The target is an antirestriction protein from Asticcacaulis.

Target sequence: MSQALVAAVSPITLIPDEERGSFIPKLLPGVPLIMAENYIFDILSNLCRDYRGGLWNYYRTHNGALYSAPTGYGQMRLMCDGNFFDDEMSEDAAGIVATLFTLSHLSFRYPSDAIATNYEKLREFSYRHPESVLISRAID

Starting antibody Fv, numbered sequentially along each chain: VH: EVQLVESGGGLIQPGGSLRLSCAASGLTLRSYFMSWVRQAPGKGLEWVSVLDFDGDTSYAGSVKGRFTISRDNSKNTLYLQMNSLRAEDTAVYYCARQGHIHHIRVWGQGTTVTVSS VL: DIQMTQSPSSLSASVGDRVTITCRASQSIYGGLNWYQQKPGKAPKLLIYAASRLRSGVPSRFSGSGSGTDFTLTISSLQPEDFATYYCQQDKNIRSLTFGPGTKVDIK

Predicted starting complex, target first:
């Protein structure tokens, strides 16, 4: 089987450096840019004691969702209050969790169809993610 | 095990006030969207109010200005202060956890408020 | 606010029957539709979220479908424990989480 048959549809696309400036306004339209950026970081910091900042990648999923994830950590231990989640997941899965929390929380404060749509598409993508069980437990 | 236990219901005259409490165990209320939902006798479910993790709130039009949702993080307890009560506020009041996603996964057993002369 | 309607308001059915309940939103809620079951004297329980996803532990005879404004809950083969009232709820606008009026399923 050729590689071309397997690679017909990629599940995610990395947002290139030249498009990074427009990512957050697309993810969180109507949210002040500085607040939007800080909110995602604060969410992950609250979930992961070992998070110390650094670069994030921005992604678009094949179903049109947007999310961001930290780089350089590999596996991250997330601890979620109230649902007893305490487990490790990849930095990609942790980014999806942090982005889902951000979309959910900010859709309350800054209601918009765009934020609601981003939330719904990312939630649907997360059900098919290789770490879907961990993600589902974390966001429960 | 996550549990929500409501209390503070009772019989009250119109114009009176009550404060409902919802004690949570197995979860930290601060981390979640929390709601009150009520059900009048023989009627359907009616959303009443929601409180987010930052303390921002929203109310159904029928209770806005009369009801106040709040929480005490040190007691892990959600409250509904109900003022200027009316007969149409008669209902079972449920405390509910919305979680980090929008739907309600955990409901309390309910506490009954009866408003009549 | 987003208004929610349900049809029928009540129905009578026998064990083994296929039951279909519909829910309509006054504007698009995409897939932000939840279904709850409530038995007399009890708090509601979540059955289905995101229009079609079963909560863990819900029997596979329950299914949900729809998007946009029109949604359906189906019970493929009604069991004695399924006699209850079923409510839909939209969660697209989390500042006003409106419920449908309910559909009562009674034993025939």
């Amino acid at each position: 089987m050729s590689q071309a048959l397997v690679a017909a549809v990629s599940p995610i696309t990395l947002i290139p450096d030249e498009e990074r400036g427009s990512f957050i306004p697309k993810l969180l339209p109507g949210v002040p840019l500085i607040m939007a950026e800080n909110y995602i970081f604060d969410i992950l910091s609250n979930l992961c004691r070992d998070y110390r900042g650094g670069l994030w990648n921005y992604y678009r999923t094949h179903n049109g969702a947007l999310y961001s994830a930290p780089t350089g950590y590999g596996q991250m231990r997330l601890m979620c209050d109230g649902n007893f989640f305490d487990d490790e997941m990849s930095e990609d899965a942790a980014g999806i969790v942090a982005t889902l929390f951000t979309l959910s929380h900010l859709s309350f404060r800054y209601p918009s169809d765009a934020i609601a749509t981003n939330y719904e598409k990312l939630r649907e993508f997360s059900y098919r993610h290789p770490e879907s069980v961990l993600i589902s437990r974390a966001i429960d | 095990e996550v549990q929500l236990v409501e209390s503070g219901g009772g019989l009250i005259q119109p114009g009176g006030s009550l404060r409902l409490s919802c004690a949570a165990s197995g979860l930290t209320l601060r981390s979640y969207f929390m709601s009150w939902v009520r059900q009048a006798p023989g009627k359907g479910l009616e959303w009443v109010s929601v409180l987010d993790f930052d303390g921002d709130t929203s109310y159904a039009g029928s209770v806005k200005g009369r009801f106040t949702i709040s929480r005490d993080n040190s007691k892990n307890t959600l409250y509904l202060q109900m003022n200027s009560l009316r007969a149409e506020d008669t209902a079972v009041y449920y405390c509910a956890r919305q979680g980090h996603i929008h739907h309600i996964r955990v409901w309390g057993q309910g506490t009954t408020v009866t408003v009549s002369s | 606010d987003i208004q929610m309607t349900q049809s029928p308001s009540s129905l009578s059915a026998s064990v083994g029957d296929r039951v279909t309940i519909t829910c309509r939103a006054s504007q698009s809620i995409y897939g932000g539709l939840n279904w709850y079951q409530q038995k007399p004297g009890k708090a509601p329980k979540l059955l289905i979220y995101a229009a079609s996803r079963l909560r863990s532990g819900v029997p596979s005879r329950f299914s949900g479908s729809g998007s946009g404004t029109d949604f359906t809950l189906t019970i493929s083969s009604l069991q004695p424990e399924d006699f209850a009232t079923y409510y839909c709820q939209q969660d697209k606008n989390i500042r006003s989480l409106t419920f449908g009026p309910g559909t009562k399923v009674d034993i025939k």

All structures here are predicted, and each verdict on binding is computed from them rather than measured.

Q: VH Gly26 grazes target Gly82 and Phe84, while VH Phe53 rests against target Tyr39 and His105. What does VH Gly26Phe/Phe53Pro do?

A: Predicted binding is unchanged, so the starting design remains the template for further changes. VH Phe26 only brushes target Phe84, and VH Pro53 hardly reaches target His105. The lost ring contacts seem dispensable, unless the two changes offset each other.

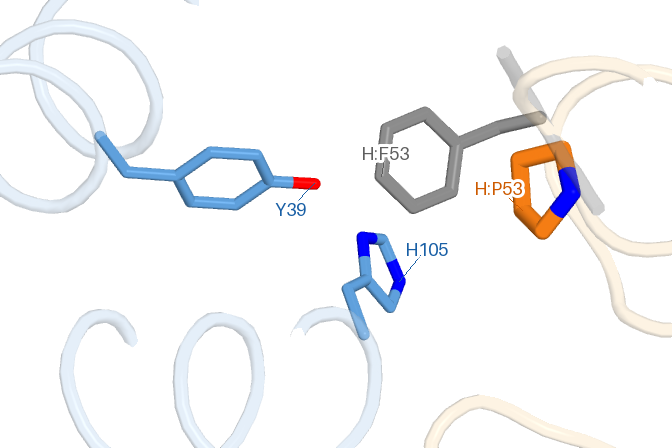
VH Phe53Pro, with the old side chain in gray, the new one in orange, and target Tyr39 and His105 in blue. Dashes in these pictures mark polar contacts in a single prediction; the description keeps to bonds found in a majority of the models.

Q: VL Arg95 lies against target Phe108 and hydrogen-bonds to its backbone. How does VL Arg95Met fare?

A: Predicted binding is greatly reduced, and the complex cannot be modelled with confidence. Methionine is long and flexible, but its side chain cannot donate a hydrogen bond, which suggests that the arginine's bond is an important anchor.

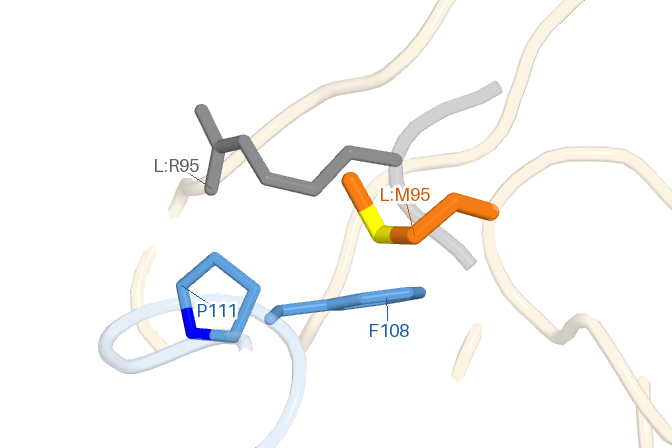
VL Arg95Met beside target Phe108 and Pro111.

Q: VH Tyr32 contacts target Gly82 and hydrogen-bonds to the backbone of Asn83, while VL Ile94 meets target Phe108. What follows from VH Tyr32His/VL Ile94Trp?

A: The design scores far below the template and has no reliable binding geometry. Tryptophan may be too bulky beside target Phe108, or histidine may fail to replace the tyrosine's contacts; the two effects cannot be separated.

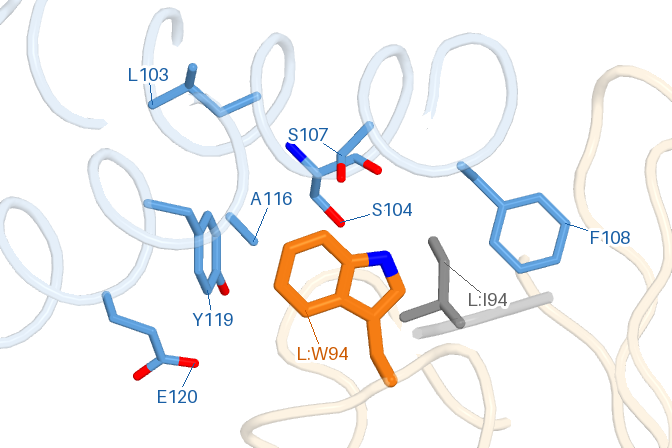
VL Ile94Trp among target residues including Ser104, Ser107, Phe108 and Tyr119.

Q: VH Asp52 touches target Phe108. VH His100 sits against target Phe101 and Ile139, and its backbone hydrogen-bonds to target Ser104. What about VH Asp52Glu/His100Phe?

A: The modelled interaction gets much weaker, leaving the antibody's placement uncertain. The longer glutamate might crowd target Phe108, or VH position 100 might need a polar group that phenylalanine lacks.

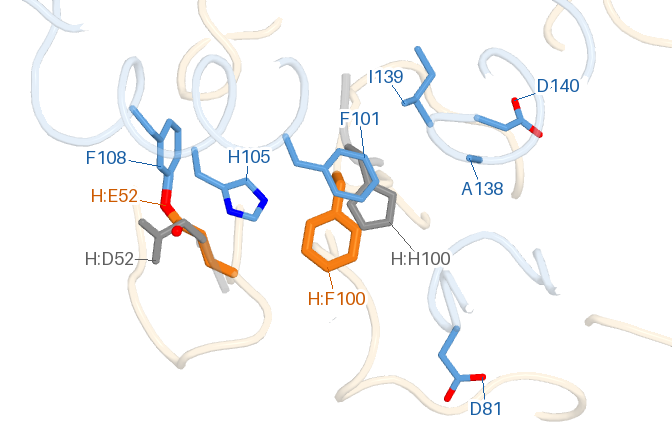
VH Asp52Glu/His100Phe with target residues including Phe101, His105, Phe108 and Ile139.

Q: VH Asp54 makes only glancing contact with target Tyr39. What does reversing its charge with VH Asp54Lys do?

A: The change is predicted to be harmless but brings no gain, and is not kept. The lysine lies near the like charge of target Arg109, and VH Arg105 loses its salt bridge to target Asp140. New hydrogen bonds from the CDR-H3 backbone to target Tyr119 and Arg123 may compensate.

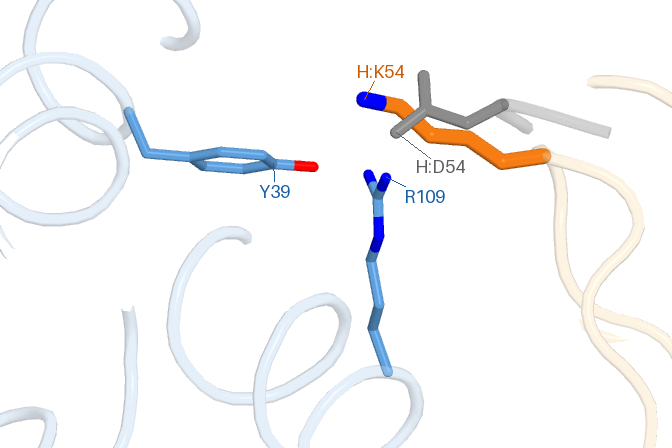
VH Asp54Lys near target Tyr39 and Arg109.

Q: VH His102 hydrogen-bonds to target Ser104 and nestles against both it and target Tyr119. How does VH His102Tyr compare?

A: Predicted binding is weaker. The tyrosine loses target Ser104 and only skims Tyr119, while VH Phe33 comes away from target His105. This spot probably suits the smaller histidine ring and the placement of its nitrogens.

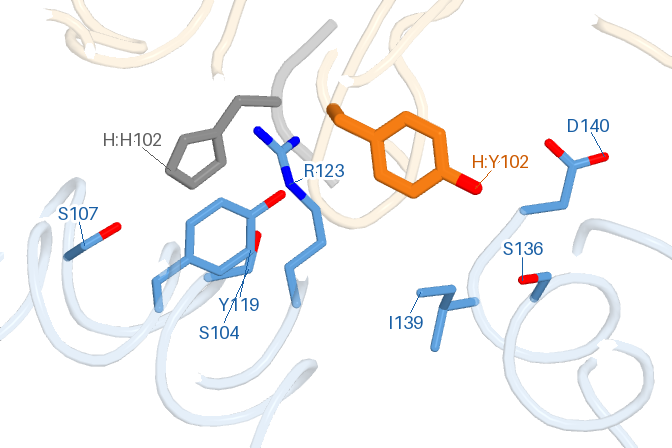
VH His102Tyr with target residues including Ser104, Tyr119 and Arg123.

Q: VL Gly32 scarcely reaches target Glu120, and VL Arg95 holds target Phe108 by packing and a hydrogen bond. What comes of VL Gly32Gln/Arg95Phe?

A: The pair is predicted to be very harmful, and no dependable model of the complex emerges. Like methionine, phenylalanine removes the hydrogen-bond donor at VL position 95, a plausible shared cause, although the added bulk of glutamine could also matter.

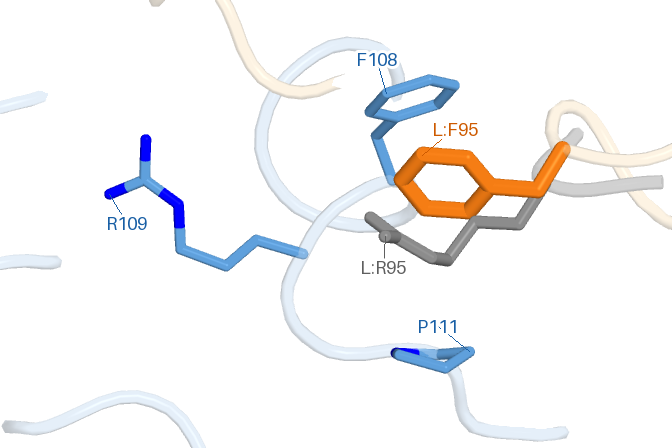
VL Arg95Phe beside target Phe108, Arg109 and Pro111.

Q: VH Arg105 forms a salt bridge with target Asp140. VL Arg53 forms one with target Glu124, leans on target Tyr127 and lies near target Arg128. What is the effect of VH Arg105Lys/VL Arg53Tyr?

A: The design scores level with the template, which stays. VH Lys105 preserves its salt bridge, and VL Tyr53 still contacts target Tyr127. Removing the VL charge gives up both an attraction and a repulsion, which may roughly cancel.

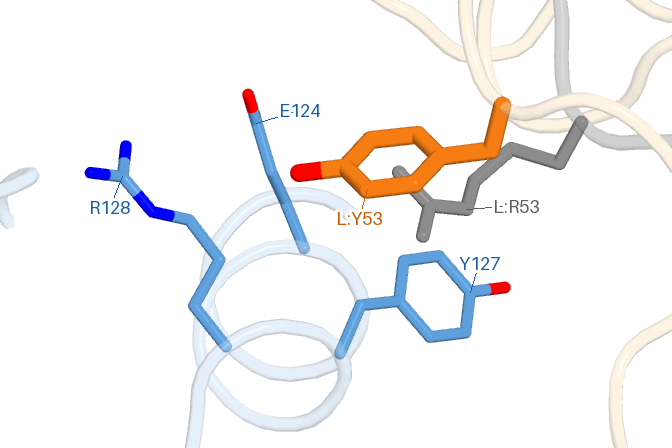
VL Arg53Tyr with target Glu124, Tyr127 and Arg128.

Q: VH Arg105 pairs with target Asp140, while VL Lys92 makes a salt bridge to target Asp113 and touches Ala116. How does VH Arg105Lys/VL Lys92Phe fare?

A: Predicted binding is greatly improved, and this design becomes the template. VH Lys105 keeps its salt bridge, VL Phe92 spreads over target Ala116, Thr117 and Glu120, and the VH His100 backbone gains a hydrogen bond to target Tyr119. A ring covering this helix may be worth more than an exposed salt bridge. That would fit VH Arg105Lys bringing no gain in the previous pair, but neither change is tested alone.

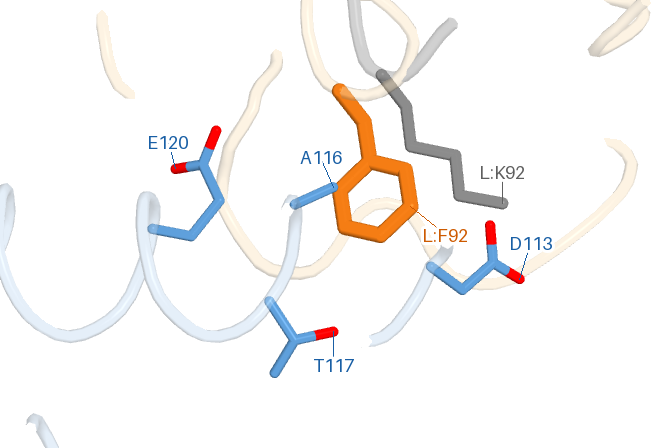
VL Lys92Phe with target Asp113, Ala116, Thr117 and Glu120.

Q: VL Gly31 just brushes target Glu120. What does VL Gly31Ala do?

A: Predicted binding is unchanged, and glycine stays. VH Tyr32 loses a hydrogen bond to the target Gly82 backbone, and the alanine still only brushes target Glu120. A methyl group is probably too short to add anything.

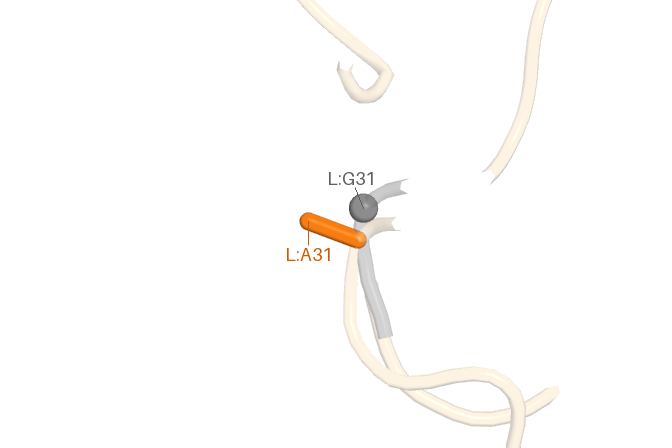
VL Gly31Ala, with no target residue close enough to be drawn.

Q: VH Thr57 lies at the fringe of target Phe108, and VL Tyr30 rests on target Thr117. What happens with VH Thr57Asp/VL Tyr30Arg?

A: The modelled interaction holds steady, so neither change is kept. VH Asp57 remains peripheral, VL Arg30 reaches target Thr117, Glu120 and Lys121, and VH His102 picks up target Tyr119. The contacts do not explain why this wider coverage brings no gain.

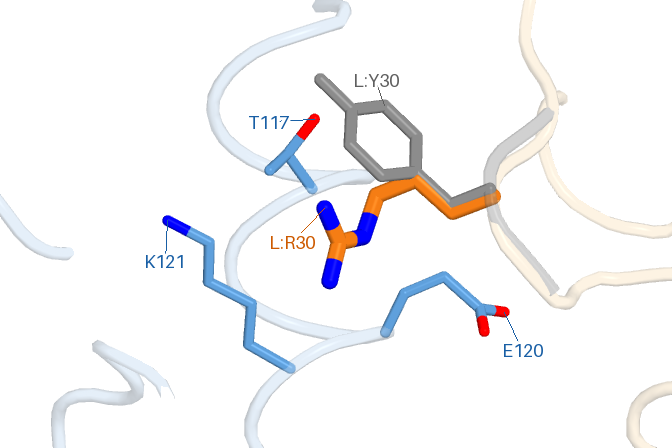
VL Tyr30Arg beside target Thr117, Glu120 and Lys121.

Q: VH Ile101 contacts target Ile139 and Asp140, and its backbone hydrogen-bonds to target Arg123. How does VH Ile101Gln compare?

A: Predicted binding is stronger, and the change joins the template. Glutamine keeps the bond to target Arg123 and the contact with Ile139, and adds a hydrogen bond to target Tyr127. The backbones of VH His100 and Gln101 also bond to that of target Ile139. The site appears to reward a flexible side chain with a polar tip.

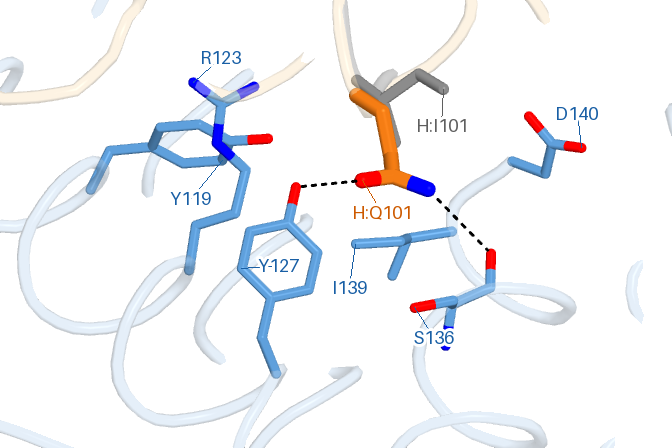
VH Ile101Gln among target residues including Arg123, Tyr127 and Ile139.

Q: VH His100 now sits against target Phe101 and Ile139 and hydrogen-bonds to target His105, with backbone bonds to target Tyr119 and Ile139. What about VH His100Tyr?

A: It scores about the same as the template, and histidine stays. Tyrosine retains all these interactions and adds packing against target Ser104 and His105. Either polar ring seems to serve, although this does not prove that phenylalanine caused the earlier paired loss.

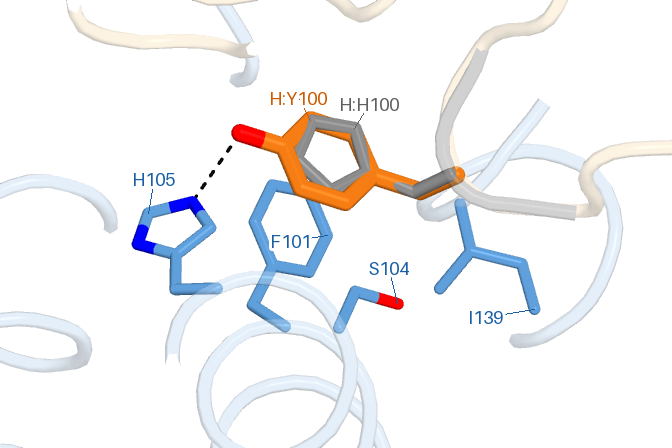
VH His100Tyr with target Phe101, Ser104, His105 and Ile139.

Q: VH Tyr32 lies on target Gly82 and Asn83, while VL Gly31 hardly meets target Glu120 and Arg123. What follows from VH Tyr32Phe/VL Gly31Lys?

A: The pair is predicted to be helpful, and both changes enter the template. VH Phe32 keeps the same packing without a hydroxyl, and VL Lys31 forms a salt bridge with target Glu124. Elsewhere, VL Tyr30 shifts from target Thr117 to Lys121, and VH Asp54 loses a salt bridge to target Arg109. The new charge pair is a plausible reason, but neither change is isolated.

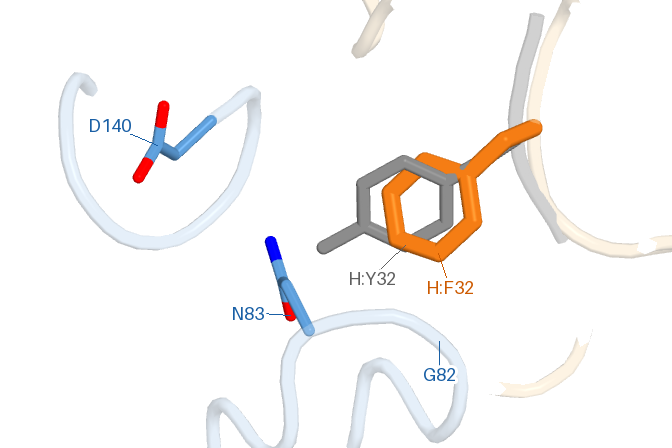
VH Tyr32Phe with target Gly82, Asn83 and Asp140.

Q: VH Gly26 grazes target Phe84. What does VH Gly26Met do?

A: Predicted binding is unchanged, and so is the template. Methionine also only grazes target Phe84, though VH Arg97 gains a salt bridge to target Asp140. As with phenylalanine earlier, the position seems too remote for extra bulk to count.

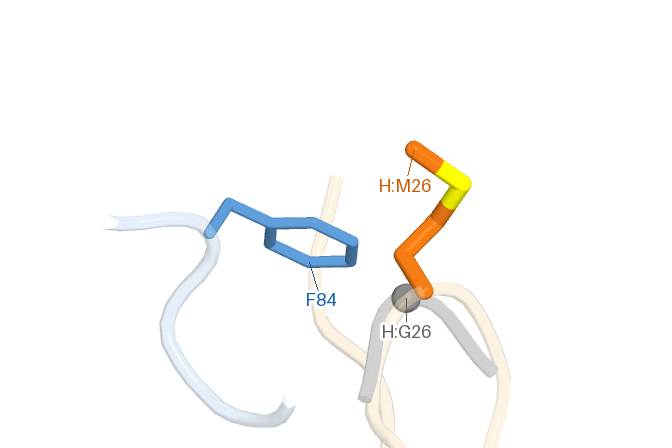
VH Gly26Met near target Phe84.

Q: VH Thr57 makes marginal contact with target Phe108. How does VH Thr57Ser fare?

A: The modelled interaction is neither stronger nor weaker, and threonine stays. Serine, like aspartate before it, hardly engages target Phe108, so this side chain probably contributes little.

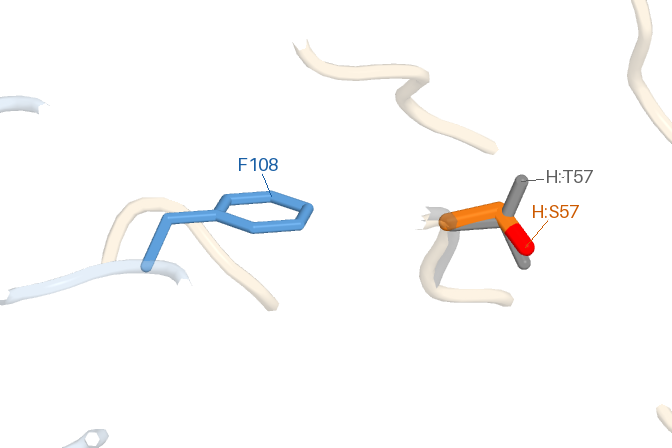
VH Thr57Ser near target Phe108.

The best design overall carries VH Tyr32Phe/Ile101Gln/Arg105Lys and VL Gly31Lys/Lys92Phe. Its interface is modelled with confidence, and its predicted binding is far stronger than that of the starting design.

Final sequence: VH: EVQLVESGGGLIQPGGSLRLSCAASGLTLRSFFMSWVRQAPGKGLEWVSVLDFDGDTSYAGSVKGRFTISRDNSKNTLYLQMNSLRAEDTAVYYCARQGHQHHIKVWGQGTTVTVSS VL: DIQMTQSPSSLSASVGDRVTITCRASQSIYKGLNWYQQKPGKAPKLLIYAASRLRSGVPSRFSGSGSGTDFTLTISSLQPEDFATYYCQQDFNIRSLTFGPGTKVDIK

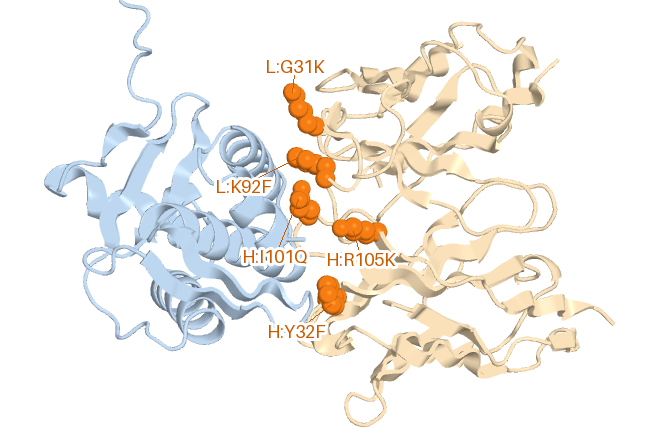
The whole final complex, with the target in pale blue, the binder in pale orange and side chains that differ from the start as orange spheres.

The predictions favor a binder that surrounds target Phe108 with VH Phe33, Val50, Asp52 and Asp56 and VL Ile94, while VL Arg95 hydrogen-bonds to its backbone. In CDR-H3 they favor side chains that both pack and hydrogen-bond: histidine or tyrosine at VH 100 for target His105, glutamine at VH 101 for target Tyr127, and histidine at VH 102 for target Ser104. A positive charge at VH 105 complements target Asp140. Paired changes also support phenylalanine at VL 92 over the target helix around Ala116, lysine at VL 31 facing target Glu124, and phenylalanine at VH 32 against target Gly82 and Asn83.

The predictions disfavor hydrophobic replacements for VL Arg95, tyrosine at VH 102, and the combinations VH Tyr32His/VL Ile94Trp and VH Asp52Glu/His100Phe. The changes tried at VH 26, 54 and 57 offer no predicted gain.